Nanobody variants against a prohead protease

The target was a prohead protease, a type of enzyme involved in the maturation of bacteriophage capsids. The site comprised exposed loops and the helix and strand residues beside them.

Target sequence: MTIQSLILSKLRELPVPVAFETHFEKENMYVVFFINDERPLFCADDEEQLTKYFIQVDIWSKGDYTEIEKQVKQKMRELGAIRTSAFGLYAPDIQMYQKVLRFVMSMPA

Starting nanobody: QLQLVESGGGLVQAGGSMRLSCAASRNISKYATGWHRQAPGKQRELVAKIFSGRTYYADSVKGRFTISRDNTKNTVYLQMNSLKVEDTAVYYCAAFSFRSFKYYWGQGTQVTVSS

Structure prediction before any mutation:
């Protein structure tokens, strides 16, 4: 199972549409996630043993995203991810809030 | 405020069937609705959801459970077939509003599957 399919499967438990790397049109609220980077966390004998993944989850909403933010945090914690940052933006050209959540997660290579 | 009331739970033997109902206090056509369950000592988990004619099922219930919705009766149903002891849980009706951006939950109904 890939890291992308693992995250997608977990986040699809949310009541809103979820996608990997692509955006939705004409939705009042949705979630998009990205694998921004991956790095060797531990290597032995020139072989990668653990990989650290840097994950971003964006919540796009026309209104209050607090309930979905709590659930995204919970779902990612259930996967073993650790949240490293969170911040919000407003995109006036499309009249939507963007909540950016960033996580790190380690998996065997 | 949207109020949700579950009914139809109870005791059933493994292999049996049961239908849960969730009555909503107002029109639910604009809500994403679903059923969640919580077994003793476990986290609440999604069972099935329905919105705009699209459905989603947890892998553990796919092919055995069917979610449906009657917008004229403001009611969400969960048909549970081929029940297993592992399906024993409190089942909660849930609705998510794209207007208030909030979840609304019922009080839950107990489903017990005996071997």
């Amino acid at each position: 199972m890939t890291i992308q399919s693992l995250i997608l499967s977990k986040l699809r438990e949310l009541p809103v549409p979820v996608a990997f790397e692509t955006h939705f049109e004409k939705e009042n609220m949705y979630v998009v996630f990205f694998i921004n980077d991956e790095r060797p966390l531990f290597c032995a004998d020139d072989e990668e043993q653990l990989t650290k993944y840097f994950i971003q989850v964006d919540i796009w909403s026309k209104g209050d995203y607090t309930e979905i933010e709590k659930q995204v945090k919970q779902k990612m914690r259930e996967l073993g991810a650790i949240r490293t940052s969170a911040f919000g933006l407003y995109a006036p050209d499309i009249q939507m809030y963007q909540k950016v959540l960033r996580f790190v997660m380690s998996m065997p290579a | 405020q949207l109020q949700l009331v579950e009914s139809g739970g109870g005791l059933v033997q493994a292999g049996g069937s049961m239908r849960l109902s969730c009555a909503a206090s107002r029109n639910i056509s604009k809500y994403a609705t679903g059923w969640h369950r919580q077994a003793p000592g476990k986290q609440r988990e999604l069972v099935a959801k329905i919105f705009s004619g699209r459905t989603y099922y947890a892998d553990s219930v796919k092919g055995r459970f069917t979610i449906s919705r009657d917008n004229t009766k403001n009611t969400v149903y969960l048909q549970m077939n081929s029940l297993k002891v592992e399906d024993t849980a409190v089942y909660y009706c849930a609705a998510f509003s794209f207007r208030s951006f909030k979840y609304y939950w019922g009080q839950g109904t107990q489903v017990t599957v005996s071997s």

All structures and binding changes here were computational predictions, not observations. Numbering is sequential along each chain and follows no antibody scheme.

Initially, the binder's CDR3 placed F96 against target P15, V16, M29 and I68, F98 against V16, N28 and M29, and Y103 against P15 and Q71. Its F101 lay across target N28, M29 and the K62–D64 loop. In CDR2, K49 hydrogen-bonded to the backbone of target R12 and L14, and Y56 rested on R12. Framework L46 touched target E13. Each candidate was made from and compared with the working design, the best one so far.

F98->W + Y103->R, both in CDR3, was predicted to impair binding severely. It enlarged the ring facing target V16, N28 and M29 and put a charge where tyrosine had met P15 and Q71. No reliable pose emerged, so neither change could be singled out.

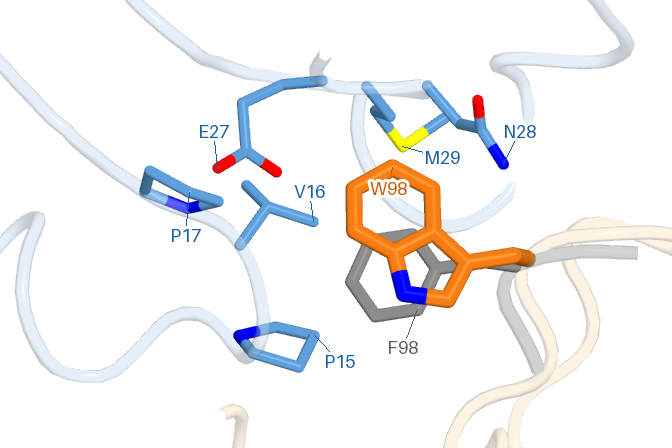
F98->W overlaid on the earlier pose near target V16, N28 and M29, with the old side chain gray, the new one orange and target residues blue. In every panel, a dashed line is a polar contact in that particular model; a bond that most other predictions lack is treated as absent in the text.

K49->I + F101->D was expected to hurt greatly, and the binder could not be placed with confidence. Isoleucine could not supply lysine's hydrogen bonds to the target backbone, while aspartate removed a broad ring and may have been repelled by target D64.

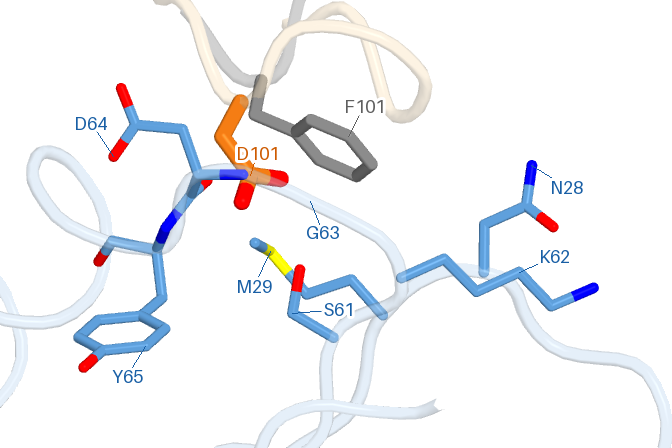
F101->D overlaid on the earlier pose near target M29 and K62–D64.

With Y56->N + Y103->H, the modelled interface deteriorated sharply. The pose was uncertain, but these smaller polar side chains may have covered target R12, P15 and Q71 less well than the tyrosines had.

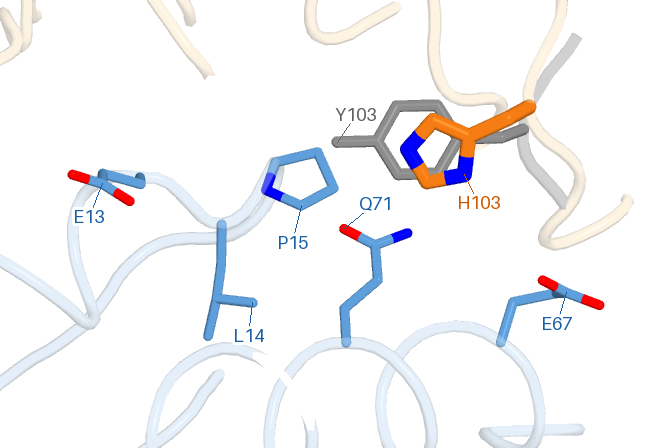
Y103->H beside target P15, E67 and Q71.

F51->L + Y103->L was predicted to improve binding and became the working design. In CDR2, F51 had made no lasting contact, whereas L51 lay against target V16 and P17. Binder position 103 exchanged target P15 and Q71 for E67 on the helix, and binder F98 shifted its packing from target N28 to P17. Better coverage of the nonpolar loop may explain the gain, although neither leucine was tested alone.

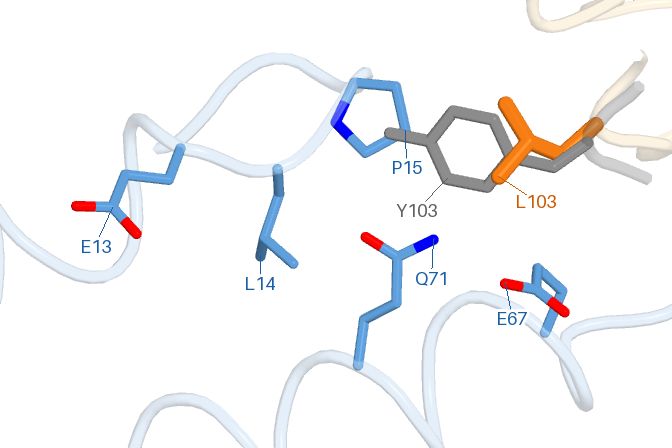
Y103->L beside target P15, E67 and Q71.

F96->K + F98->V was predicted to be highly damaging and gave no dependable pose. Lysine would bring a charge into the hydrophobic patch of target P15, V16, M29 and I68, and the shorter valine would probably cover less of V16, P17 and M29.

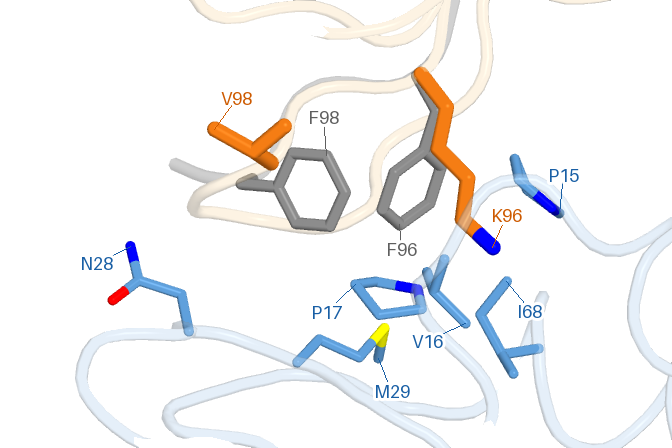
F96->K + F98->V overlaid on the earlier pose near target P15, V16, M29 and I68.

K49->F + L103->Y was expected to hurt badly, leaving the binder's placement unresolved. Tyrosine, replacing the leucine on target E67, had been accommodated in the starting design. Suspicion therefore fell more on phenylalanine, whose ring could not hydrogen-bond to target R12 and L14.

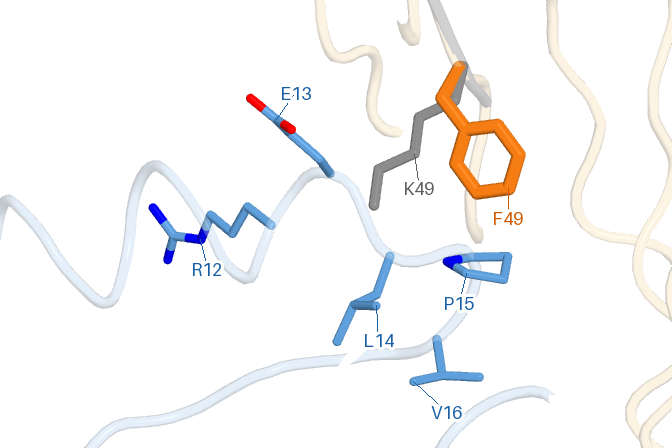
K49->F overlaid on the earlier pose near target R12 and L14.

After L51->M + F96->W, the modelled interface deteriorated greatly, with no trustworthy pose. Both positions stayed hydrophobic, so shape may have mattered: tryptophan could have crowded target M29 and I68, or flexible methionine could have fitted V16 and P17 poorly.

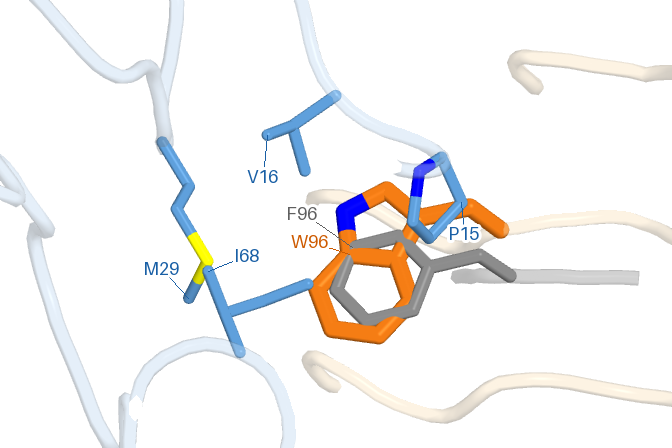
F96->W among target P15, V16, M29 and I68.

F98->V + F101->H was predicted to impair binding heavily. Both phenylalanines had touched target M29, and smaller replacements, one of them polar, plausibly weakened that packing. The new contacts could not be established.

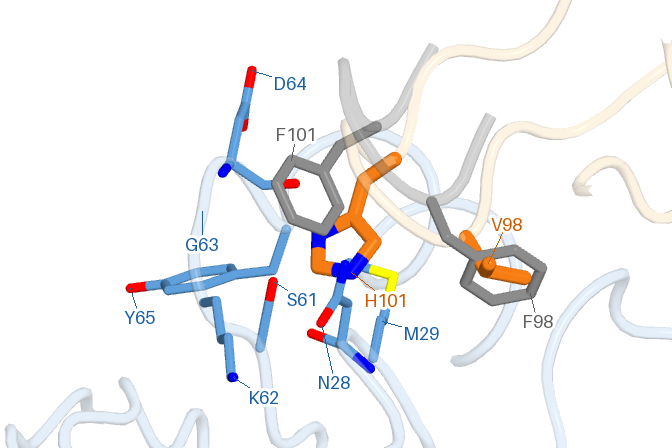
F98->V + F101->H overlaid on the earlier pose near target N28, M29 and K62–D64.

K49->N + S52->Y, both in CDR2, was predicted to be very damaging and yielded no convincing pose. Asparagine may have been too short to reach the backbone of target R12 and L14. Tyrosine added bulk where serine had only grazed target E27.

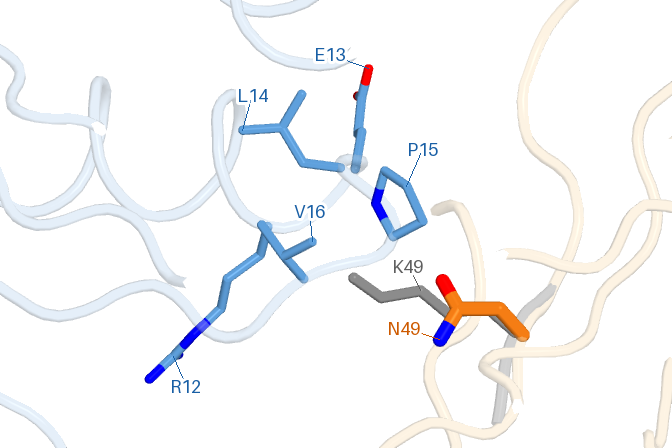
K49->N overlaid on the earlier pose near target R12 and L14.

K49->L + F98->I was expected to hurt severely. It removed the donor to the target backbone and substituted a beta-branched side chain for the ring on target V16, P17 and M29. The resulting geometry was uncertain, and either change could have been responsible.

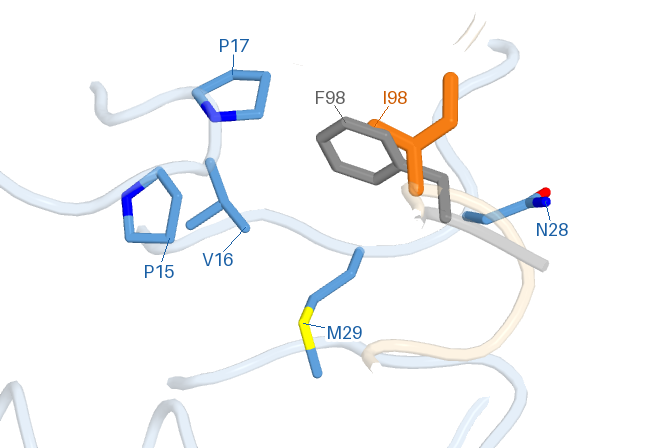
F98->I overlaid on the earlier pose near target V16, P17 and M29.

With A32->S + F98->Y, the modelled interface deteriorated steeply. Each substitution added only a hydroxyl, one in CDR1 where alanine touched target P15 and one on the ring against V16, P17 and M29. Burying an unpaired hydroxyl can be costly, but there was no reliable pose to confirm this.

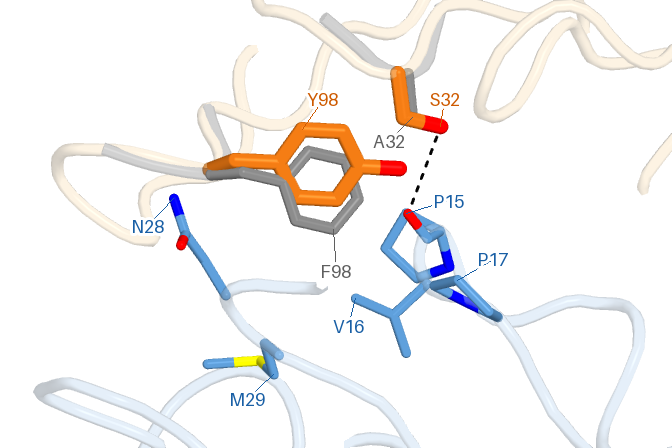
A32->S + F98->Y beside target P15, V16, P17 and M29.

L51->I + F101->L was predicted to impair binding greatly, and the pose was left in doubt. Isoleucine moved the branch point next to target V16 and P17, while leucine lacked the flat face that had spanned M29 and K62–D64. Hydrophobicity alone was apparently insufficient.

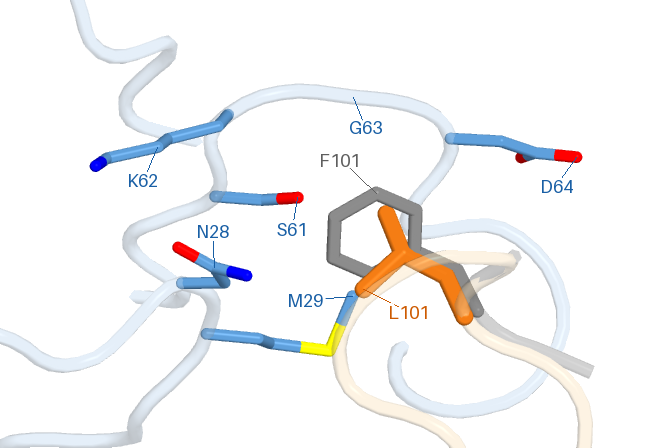
F101->L beside target N28, M29 and K62–D64.

K49->Q + F101->Y was expected to do substantial harm and produced no settled placement. Glutamine offered the target backbone a shorter, uncharged donor, and tyrosine's hydroxyl may have fitted poorly against the target's K62–D64 loop.

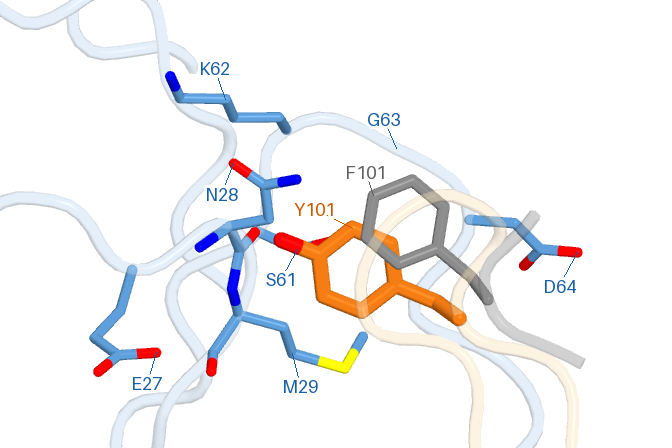
F101->Y overlaid on the earlier pose near target N28, M29 and K62–D64.

R99->G + L103->T, both in CDR3, was predicted to be strongly damaging. Position 99 had no persistent contact before or after. Threonine replaced leucine's packing on target E67 with hydrogen bonds, and binder K49 gained packing on target L14. These contacts did not explain the loss, though glycine may have loosened CDR3.

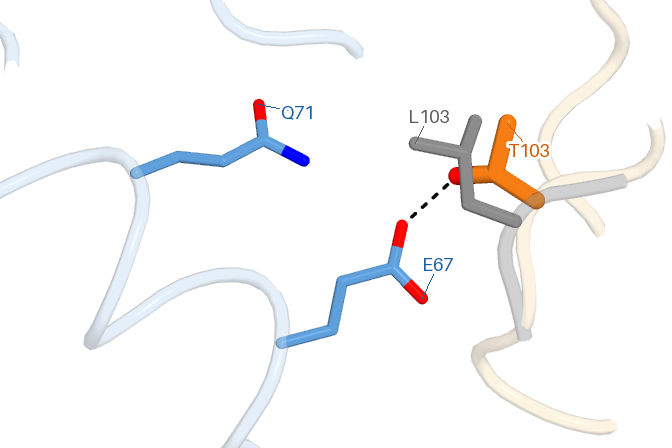
L103->T beside target E67 and Q71.

A32->F + K49->Y was expected to hurt greatly, with no credible pose. Large rings replaced the small alanine on target P15 and the lysine bonded to R12 and L14, possibly crowding that loop.

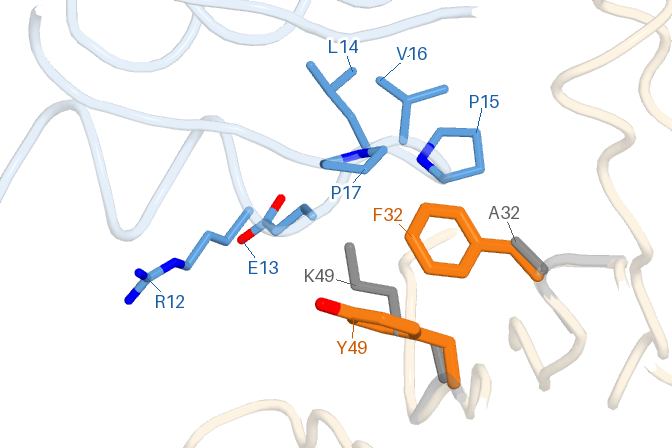
A32->F + K49->Y overlaid on the earlier pose near target R12, L14 and P15.

L51->Y + F101->H made the modelled interface deteriorate badly, and its contacts could not be resolved. Tyrosine put a ring back where leucine had fitted target V16 and P17, while histidine offered M29 and K62–D64 a smaller, more polar surface.

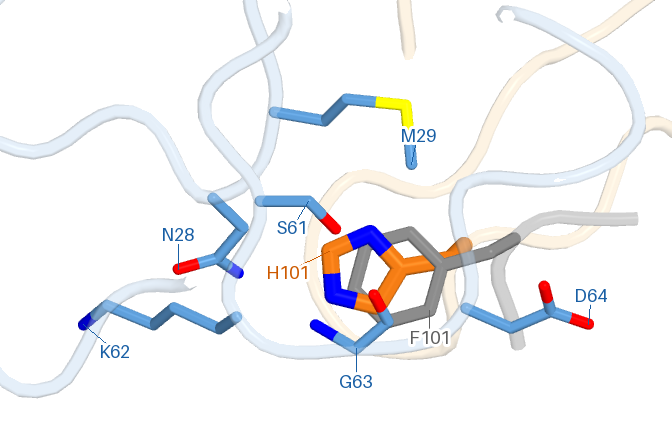
F101->H beside target N28, M29 and K62–D64.

K49->H + L103->R was predicted to impair binding severely. Histidine probably lacked the reach and charge that suited lysine to the backbone of target R12 and L14. Arginine might in principle have paired with target E67, but no dependable pose supported that.

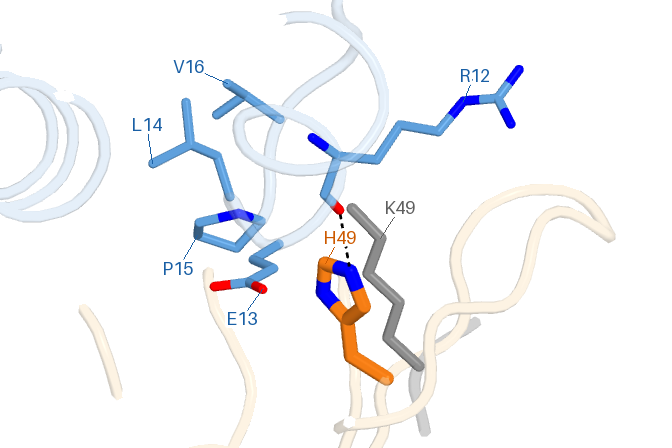
K49->H beside target R12, E13 and L14.

A32->S + F98->L was predicted to be advantageous and became the working design. S32 kept the packing on target P15 and added a hydrogen bond to its backbone. L98 retained the backbone hydrogen bond to target N28 but gave up the ring's packing on V16, P17 and M29. The earlier A32->S + F98->Y candidate differed only at position 98, so leucine was clearly preferred to tyrosine there. Whether serine or leucine drove the gain over the previous working design remained open.

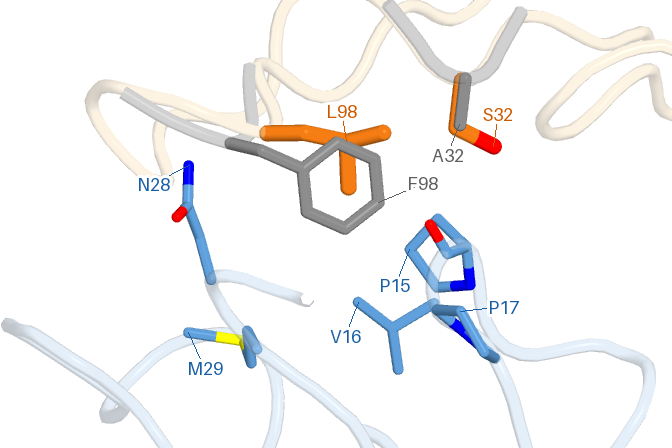
A32->S + F98->L beside target P15, V16, N28 and M29.

The best design overall carried A32->S + F51->L + F98->L + Y103->L. It was predicted to bind far better than the start, and its modelled interface, which also included a hydrogen bond from framework Q43 to target Q74, was moderately confident.

Final sequence: QLQLVESGGGLVQAGGSMRLSCAASRNISKYSTGWHRQAPGKQRELVAKILSGRTYYADSVKGRFTISRDNTKNTVYLQMNSLKVEDTAVYYCAAFSLRSFKLYWGQGTQVTVSS

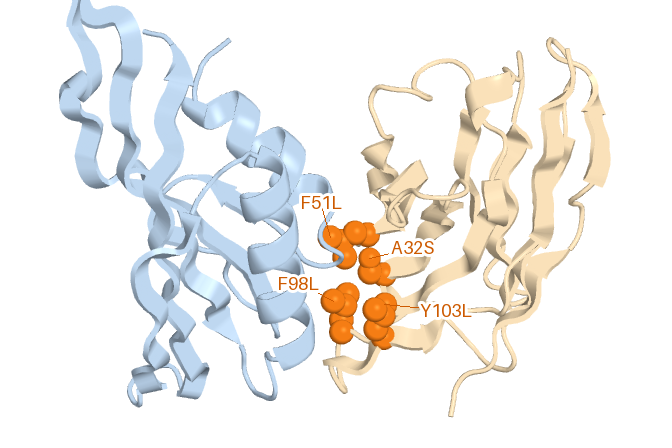
The final complex, with the target pale blue, the binder pale orange and side chains that differ from the start as orange spheres.

On this target, the predictions favored close nonpolar packing around P15–P17 and M29, together with hydrogen bonds to exposed backbone. On the binder, that meant phenylalanine at 96 for the hydrophobic patch, phenylalanine at 101 across target M29 and K62–D64, and lysine at 49 for the backbone of target R12 and L14. Every candidate replacing one of these fared far worse, although each also carried a second substitution. Around them, the favored combination was a small hydrogen-bonding serine at 32 and leucines at 51, 98 and 103, with L46 and Y56 retained against the target helix bearing R12 and E13. With the same caution about paired substitutions, the predictions argued against charge at 96 or 101, tryptophan at 96 or 98, tyrosine or beta-branched residues at 98, and bulky rings at 32 or 52.